Biochemist: The target is a DUF6894 domain-containing protein from Methylobacteriaceae: MTIFHFELCRNGERIGPTETRDCPDCGMAFRAARDMIRSLREEDCLPNGAREHTLRVSYVDHSLLFDLPFDLRI

The starting antibody Fv, numbered sequentially along each chain, is: VH: EVQLVQSGAEVKKPGSSVKVSCKASGYTFTDHFISWVRQAPGQGLEWMGEIDPEDGETYYAQKFQGRVTITADESTSTAYMELSSLRSEDTAVYYCARPVGKRWALGYWGQGTLVTVSS VL: NFMLTQPHSVSESPGKTVTISCTRSSGSFFFGPAQWYQQRPGSAPTTVIYRNDKRPSGVPDRFSGSIDSSSNSASLTISGLKTEDEADYYCQSNDFALPYVVFGGGTKLTVL

Structure prediction before any mutation:
Amino acid sequence: MTIFHFELCRNGERIGPTETRDCPDCGMAFRAARDMIRSLREEDCLPNGAREHTLRVSYVDHSLLFDLPFDLRI
Amino acid sequence: EVQLVQSGAEVKKPGSSVKVSCKASGYTFTDHFISWVRQAPGQGLEWMGEIDPEDGETYYAQKFQGRVTITADESTSTAYMELSSLRSEDTAVYYCARPVGKRWALGYWGQGTLVTVSS
Amino acid sequence: NFMLTQPHSVSESPGKTVTISCTRSSGSFFFGPAQWYQQRPGSAPTTVIYRNDKRPSGVPDRFSGSIDSSSNSASLTISGLKTEDEADYYCQSNDFALPYVVFGGGTKLTVL
Repeated sequence: MTIFHFELCRNGERIGPTETRDCPDCGMAFRAARDMIRSLREEDCLPNGAREHTLRVSYVDHSLLFDLPFDLRI
Repeated sequence: EVQLVQSGAEVKKPGSSVKVSCKASGYTFTDHFISWVRQAPGQGLEWMGEIDPEDGETYYAQKFQGRVTITADESTSTAYMELSSLRSEDTAVYYCARPVGKRWALGYWGQGTLVTVSS
Repeated sequence: NFMLTQPHSVSESPGKTVTISCTRSSGSFFFGPAQWYQQRPGSAPTTVIYRNDKRPSGVPDRFSGSIDSSSNSASLTISGLKTEDEADYYCQSNDFALPYVVFGGGTKLTVL
């Protein structure tokens, strides 16, 4: 189990709080991030739409693992 | 106008099953999840699960996993919740609800269906 | 899973302002926004606030919602309190990554 940080970013800047999850590996962290993106898009609650947003996933030391775009295809 | 109309009250014996219907109208049935929430007499609201009518995918609260089955029939715009192995503590009013958007934030509620489980 | 904790009851006089709290045990209302439902005796719930601070059409503007990230709580505020506001109030939220929904235990609002 490894702790990952999940952060909503707009134009590369974090908005809102950092969320943490304890995941077995980075594959499970990716699935959690994908599910978060889908949920936020389904609620249509992103400021200025999906195009300006990414979901940033990092290790506890803040080293970057993924920076996933919110726009289509996921 | 969005409406959710549920089937009538039921009286069941312990160990049996109940299936409650929820007929939706006034919107595109497949655009929104249907959620099921129950309320025992004098108690709070308890989420049971939900379905995406577009693909039939279901999600259940862990407490009900294995006993609850939620289905949707697109041709009749009707969702169903079936609860099996009924116990007296399953006596409750069962609600269906539709979110404001696709999911989560419930905006429209059915009238409720009282299910009484007694021996 | 996370929990939502509400006071069991609150009371206030007509014309005054009441605030009902809802504290989230883990995660945030930013990723799992709060909903508030009003339920009068013998009736189905109705939605008074969704996505933290939004009112459905037909809900008076004296109902408002807010979030306090430092205490990880949501609040429903009812100003200009009327006797018809006497009801049970439930907060509700979800987990952003797991497919489950949580309700608070409910708060009985008594209007004098």

Structural biologist: All the structures and binding effects here are computed, not measured.

Biochemist: What does heavy-chain G101N do?

Structural biologist: It ranks far better and becomes the parent sequence. The glycine in CDR-H3 has no lasting contact, whereas asparagine rests against target E43, plausibly giving the loop a foothold on that helix. Light-chain F31 also gains target L55, and light-chain F96 trades target E19 and R21 for S39.

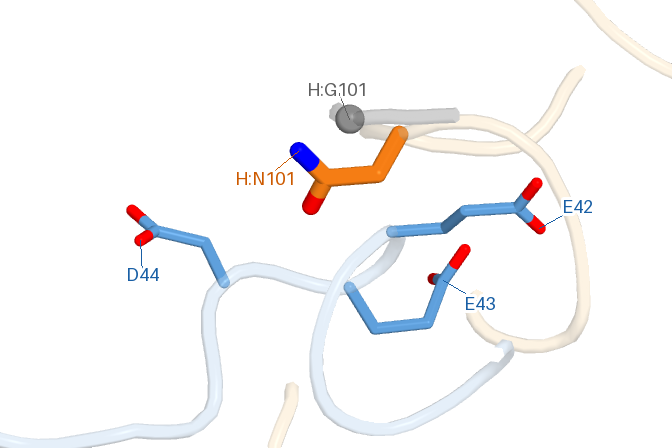
Heavy-chain G101N near target E42, E43 and D44, with the old side chain gray, the new one orange and target residues blue. Each close-up shows one of several predicted models, with close polar atoms joined by dashes; the description keeps to bonds found in a majority of the models.

Biochemist: And heavy-chain W104Y, in the same loop?

Structural biologist: That mutant ranks far worse, so tryptophan stays. Tryptophan hydrogen-bonds to target S39 and lies against E43, while tyrosine only grazes S39. Light-chain F31 loses target L55 too. In this background, the smaller ring may fit the helix less well.

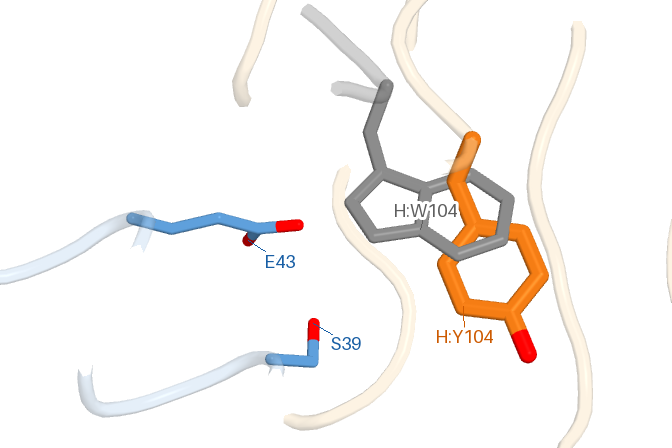
Heavy-chain W104Y beside target S39 and E43.

Biochemist: How about light-chain F31Y/A97S?

Structural biologist: The pair ranks worse and is dropped. In CDR-L1, tyrosine hydrogen-bonds to the target backbone at L8 and P17 but loses L55. In CDR-L3, serine exchanges alanine's nonpolar contacts with target A32 and M36 for a hydrogen bond to R21. Light-chain S28 also loses a hydrogen bond to target E19. Either swap could be responsible.

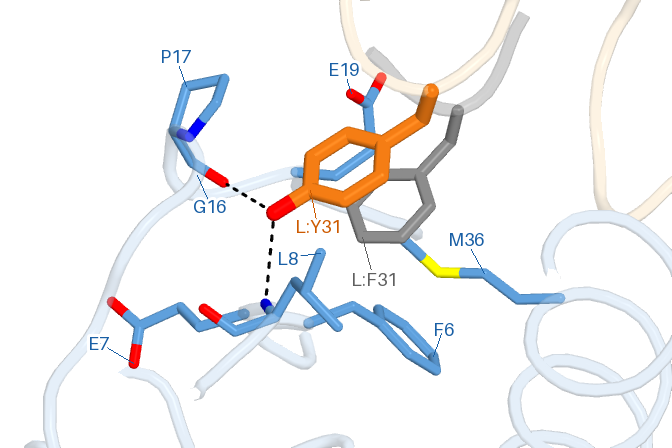
Light-chain F31Y among target L8, P17, E19 and M36.

Biochemist: What happens with light-chain N94A/P99H?

Structural biologist: It ranks better, and both CDR-L3 swaps carry forward. Position 94 has no stable target contact before or after. Histidine, unlike proline, touches and hydrogen-bonds to target D35. Heavy-chain W104 settles against target S39, though heavy-chain N101 leaves target E43. Giving an acidic side chain a polar partner may help, but neither swap is assessed alone.

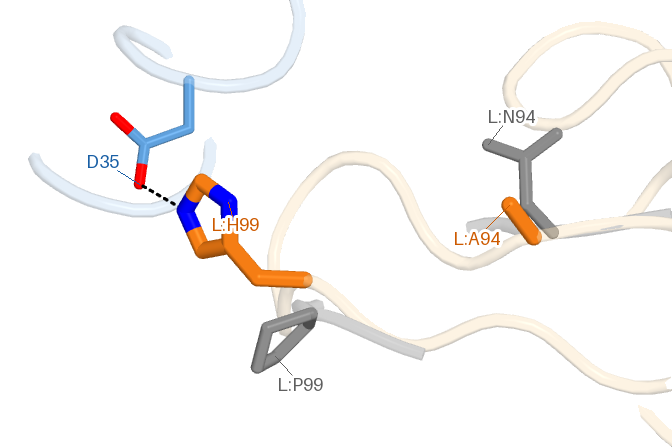
Light-chain N94A/P99H with target D35.

Biochemist: And light-chain S28R?

Structural biologist: This ranks better and joins the parent sequence. Serine's side-chain hydrogen bond to target E19 goes, but the backbone one remains, and arginine lies along target P17 and E19. Light-chain F31 adds target E7. No salt bridge appears, so the benefit may come from the longer side chain covering more surface.

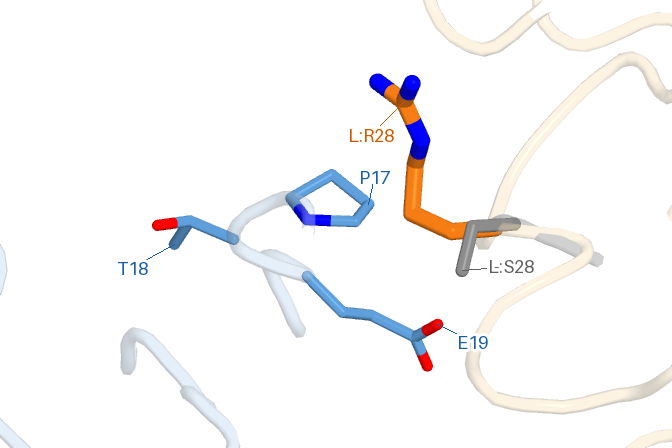
Light-chain S28R alongside target P17, T18 and E19.

Biochemist: What about light-chain V101I?

Structural biologist: Its rank is essentially unchanged, and valine stays. Neither side chain at this CDR-L3 position consistently reaches the target.

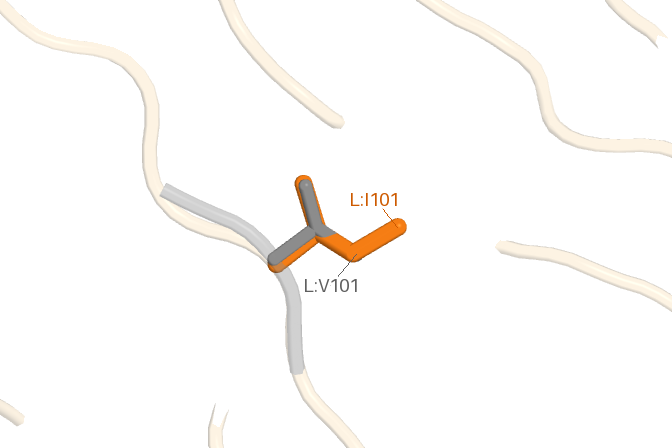
Light-chain V101I, with no target residue close enough to draw.

Biochemist: How does light-chain G27P fare?

Structural biologist: It ranks far worse and is set aside. Proline presses against target E19, which glycine only brushes, but light-chain R28 loses both its packing and its backbone hydrogen bond there. Light-chain F30 also loses target G16. CDR-L1 may need a backbone shape that glycine adopts more easily.

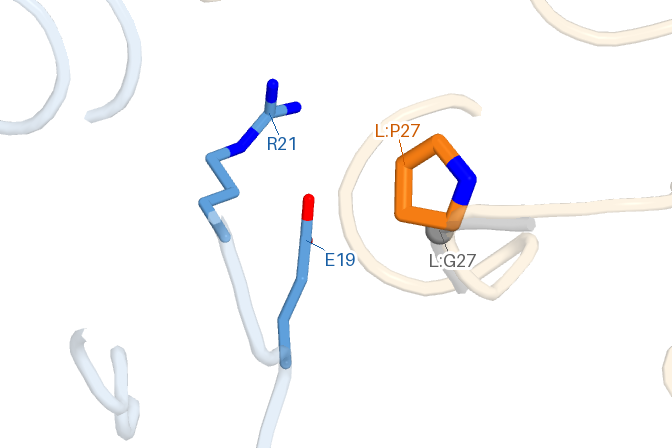
Light-chain G27P near target E19 and R21.

Biochemist: What does light-chain F31Y/A97S do in the current parent sequence?

Structural biologist: Here it ranks far worse, so neither swap stays. Tyrosine again bonds to the backbone of target L8 and P17, now losing E7 and L40. Serine only skims target R21, D35 and M36, where alanine sits against A32 and M36. The new hydrogen bonds apparently fail to repay the lost packing.

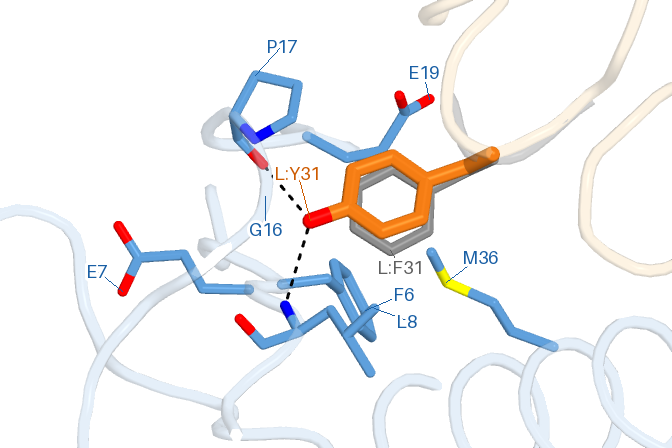
Light-chain F31Y with target E7, L8, P17, E19 and M36.

Biochemist: And light-chain G27F?

Structural biologist: The mutant ranks worse, leaving glycine in place. The ring adds contact with target E19 and R21, but light-chain R24 now lies near target R21. Repulsion between those positive charges, or reduced loop freedom, could outweigh the extra contact.

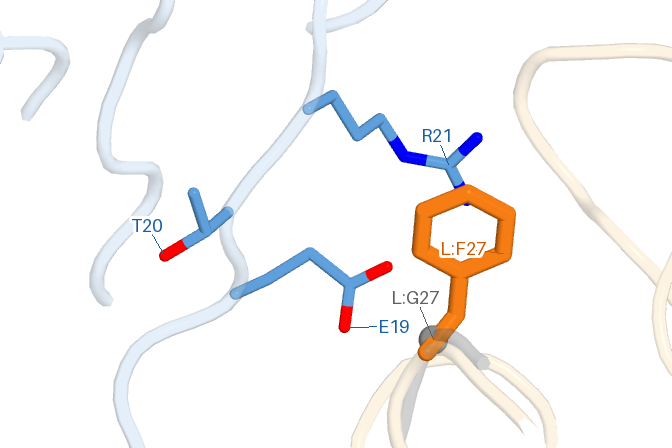
Light-chain G27F beside target E19, T20 and R21.

Biochemist: What comes of light-chain F96L?

Structural biologist: Leucine ranks worse and isn't kept. Both side chains meet target M36, S39 and L40, so the contacts don't explain the difference. A broad, flat ring may simply cover that helical surface more fully.

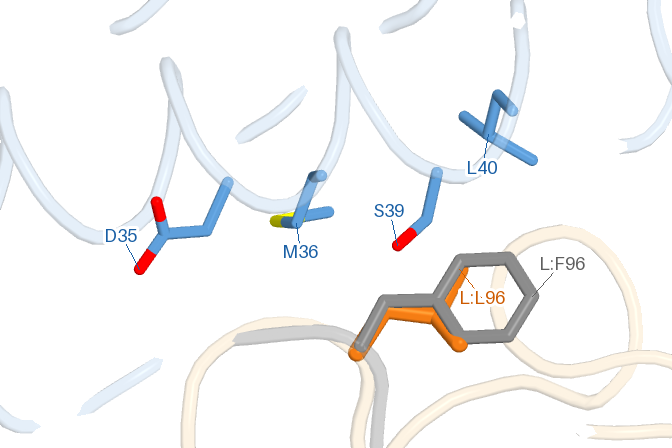
Light-chain F96L against target D35, M36, S39 and L40.

Biochemist: What about heavy-chain W104Y with light-chain F30V?

Structural biologist: Together they rank better, giving a new parent sequence. Tyrosine keeps target E43 but gives up S39, while valine keeps target L8 and P17 but gives up G16. The gains are elsewhere: heavy-chain N101 regains target E43, light-chain F31 reaches target F6, and light-chain F96 forms a backbone hydrogen bond to target S39. Smaller side chains may let neighbors settle closer. Since W104Y alone ranks far worse in an earlier background, context seems important, but F30V can't be assigned the credit.

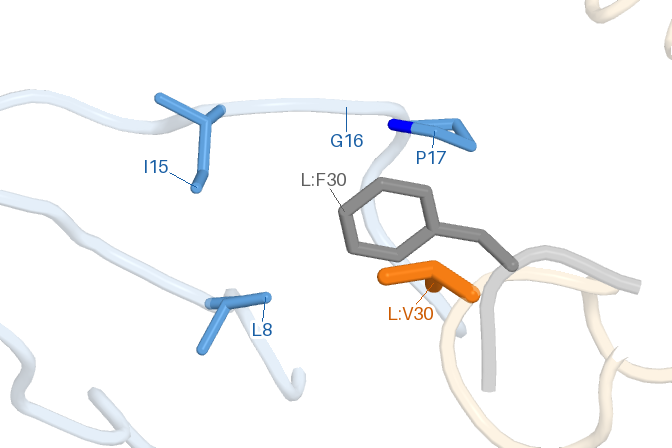
Light-chain F30V near target L8, I15, G16 and P17.

Biochemist: And heavy-chain A105F with light-chain F31I?

Structural biologist: That combination ranks worse and is discarded. Heavy-chain F105 meets target E43 and C45, where alanine hardly reaches E43. Light-chain I31, however, retains only target E19 and M36, losing F6, E7, L8, L40 and L55. Hydrogen bonds rearrange elsewhere, and heavy-chain K102 lets go of target E42 and E43. Uncovering the largely hydrophobic patch is a plausible cost, though the swaps aren't separated.

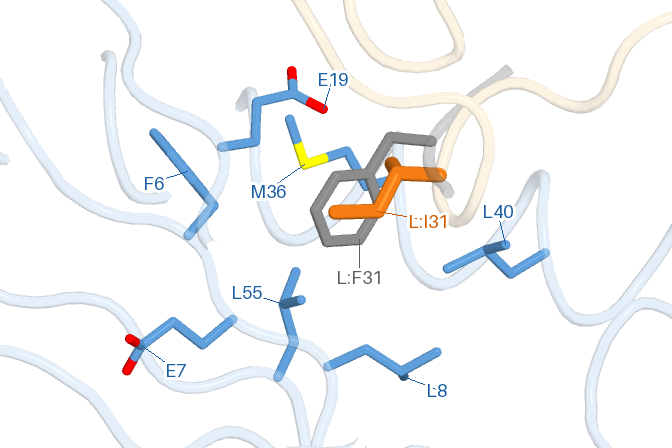
Light-chain F31I among target F6, L8, E19, M36, L40 and L55.

Biochemist: How does light-chain R28S/F31Y compare?

Structural biologist: It ranks worse, so the parent sequence stands. Serine preserves the backbone hydrogen bond to target E19 but lacks arginine's packing. Tyrosine bonds to the backbone of target L8 and P17 while losing F6, E7, L40 and L55. Its hydroxyl may draw the ring out of position, although reverting the arginine could also contribute.

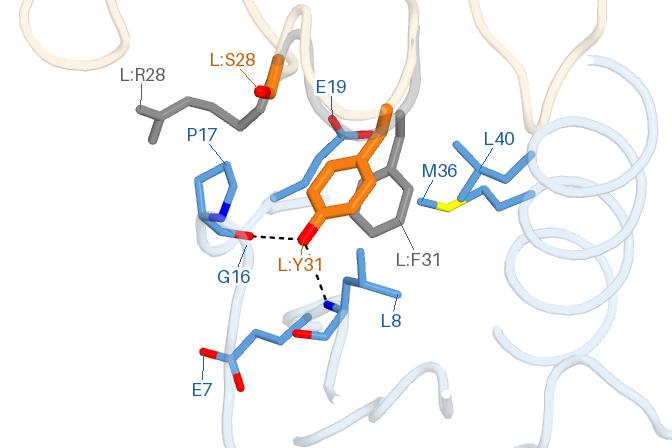
Light-chain R28S/F31Y with target L8, P17, E19, M36 and L40.

Biochemist: And light-chain F31H/F96N?

Structural biologist: This mutant ranks far worse and isn't adopted. Its placement on the target is too uncertain to describe new contacts. The phenylalanines together cover nonpolar target residues including F6, L8, M36, L40 and L55, which smaller, polar side chains would be expected to suit poorly.

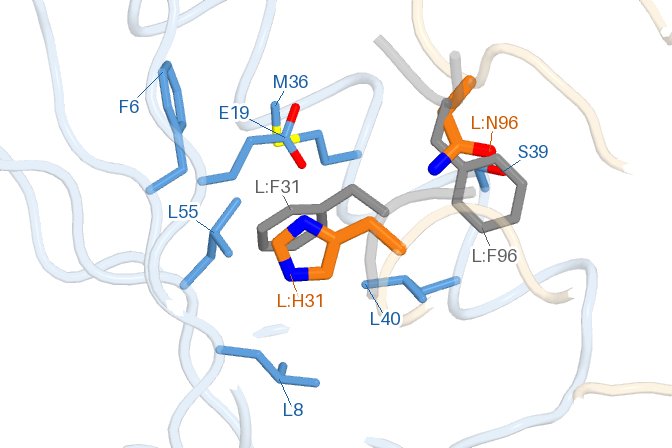
Light-chain F31H/F96N with target F6, L8, M36, S39, L40 and L55.

Biochemist: What does light-chain G27D/R51K do?

Structural biologist: It ranks far worse, and neither swap is retained. In CDR-L2, lysine keeps arginine's hydrogen bonds to the backbone of target E43 and D44, but loses the D44 salt bridge and the packing against D44 and C45. Aspartate makes no lasting contact, and light-chain R28 detaches from target P17 and E19, although nearby light-chain residues gain contacts. Either loop could account for the decline.

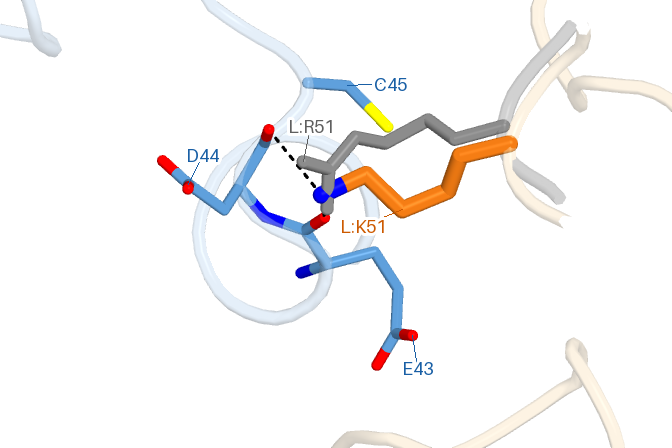
Light-chain R51K beside target E43, D44 and C45.

Biochemist: How about heavy-chain Y104L?

Structural biologist: Leucine ranks worse, so tyrosine remains. It still contacts target E43 and adds a backbone hydrogen bond there. Light-chain P33 gains target C45, while light-chain F96 trades target C45 for M36 and loses its backbone hydrogen bond to target S39. Heavy-chain position 104 may therefore matter partly through how it seats its neighbors.

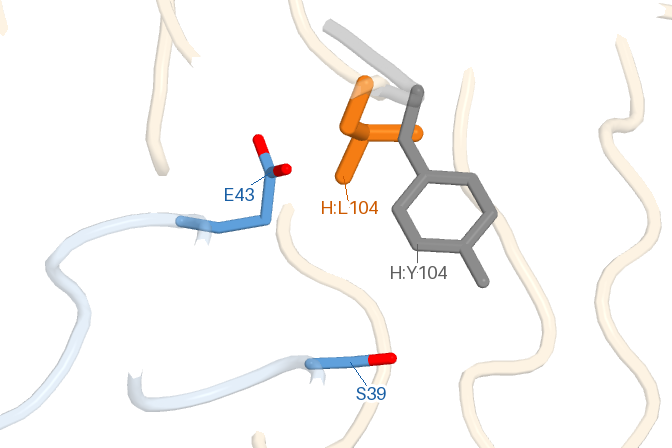
Heavy-chain Y104L near target S39 and E43.

Biochemist: Which design ranks best overall?

Structural biologist: The one carrying heavy-chain G101N/W104Y and light-chain S28R/F30V/N94A/P99H. It ranks far better than the start, and its interface is confidently predicted. Its sequence is: VH: EVQLVQSGAEVKKPGSSVKVSCKASGYTFTDHFISWVRQAPGQGLEWMGEIDPEDGETYYAQKFQGRVTITADESTSTAYMELSSLRSEDTAVYYCARPVNKRYALGYWGQGTLVTVSS VL: NFMLTQPHSVSESPGKTVTISCTRSSGRFVFGPAQWYQQRPGSAPTTVIYRNDKRPSGVPDRFSGSIDSSSNSASLTISGLKTEDEADYYCQSADFALHYVVFGGGTKLTVL

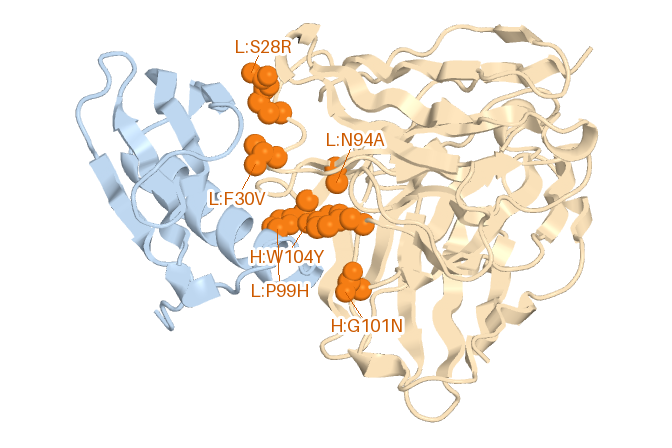
The whole final complex, with the target pale blue, the binder pale orange and side chains that differ from the start as orange spheres.

Biochemist: So what does this target want from a binder?

Structural biologist: The predictions favor an aromatic center: light-chain F31 on the hydrophobic patch formed by target F6, L8, M36, L40 and L55, and light-chain F96 against target S39, L40, E43 and C45. Small nonpolar residues flank it, with light-chain V30 on target L8 and P17, and light-chain A97 on target A32 and M36.

Around that center, they favor partners for the target's charged residues. Light-chain R28 lies along target E19, light-chain H99 hydrogen-bonds to target D35, and light-chain R51 and D95 form salt bridges with target D44 and R21, respectively. Heavy-chain N101 through Y104 gather around target E43, with the preferred ring at heavy-chain 104 apparently depending on context.

They disfavor mutants that replace light-chain G27 or either central phenylalanine, and those carrying light-chain A97S or R51K, though several of these swaps appear only in pairs. Extra hydrogen bonds are not predicted to pay when they come at the expense of the central hydrophobic packing.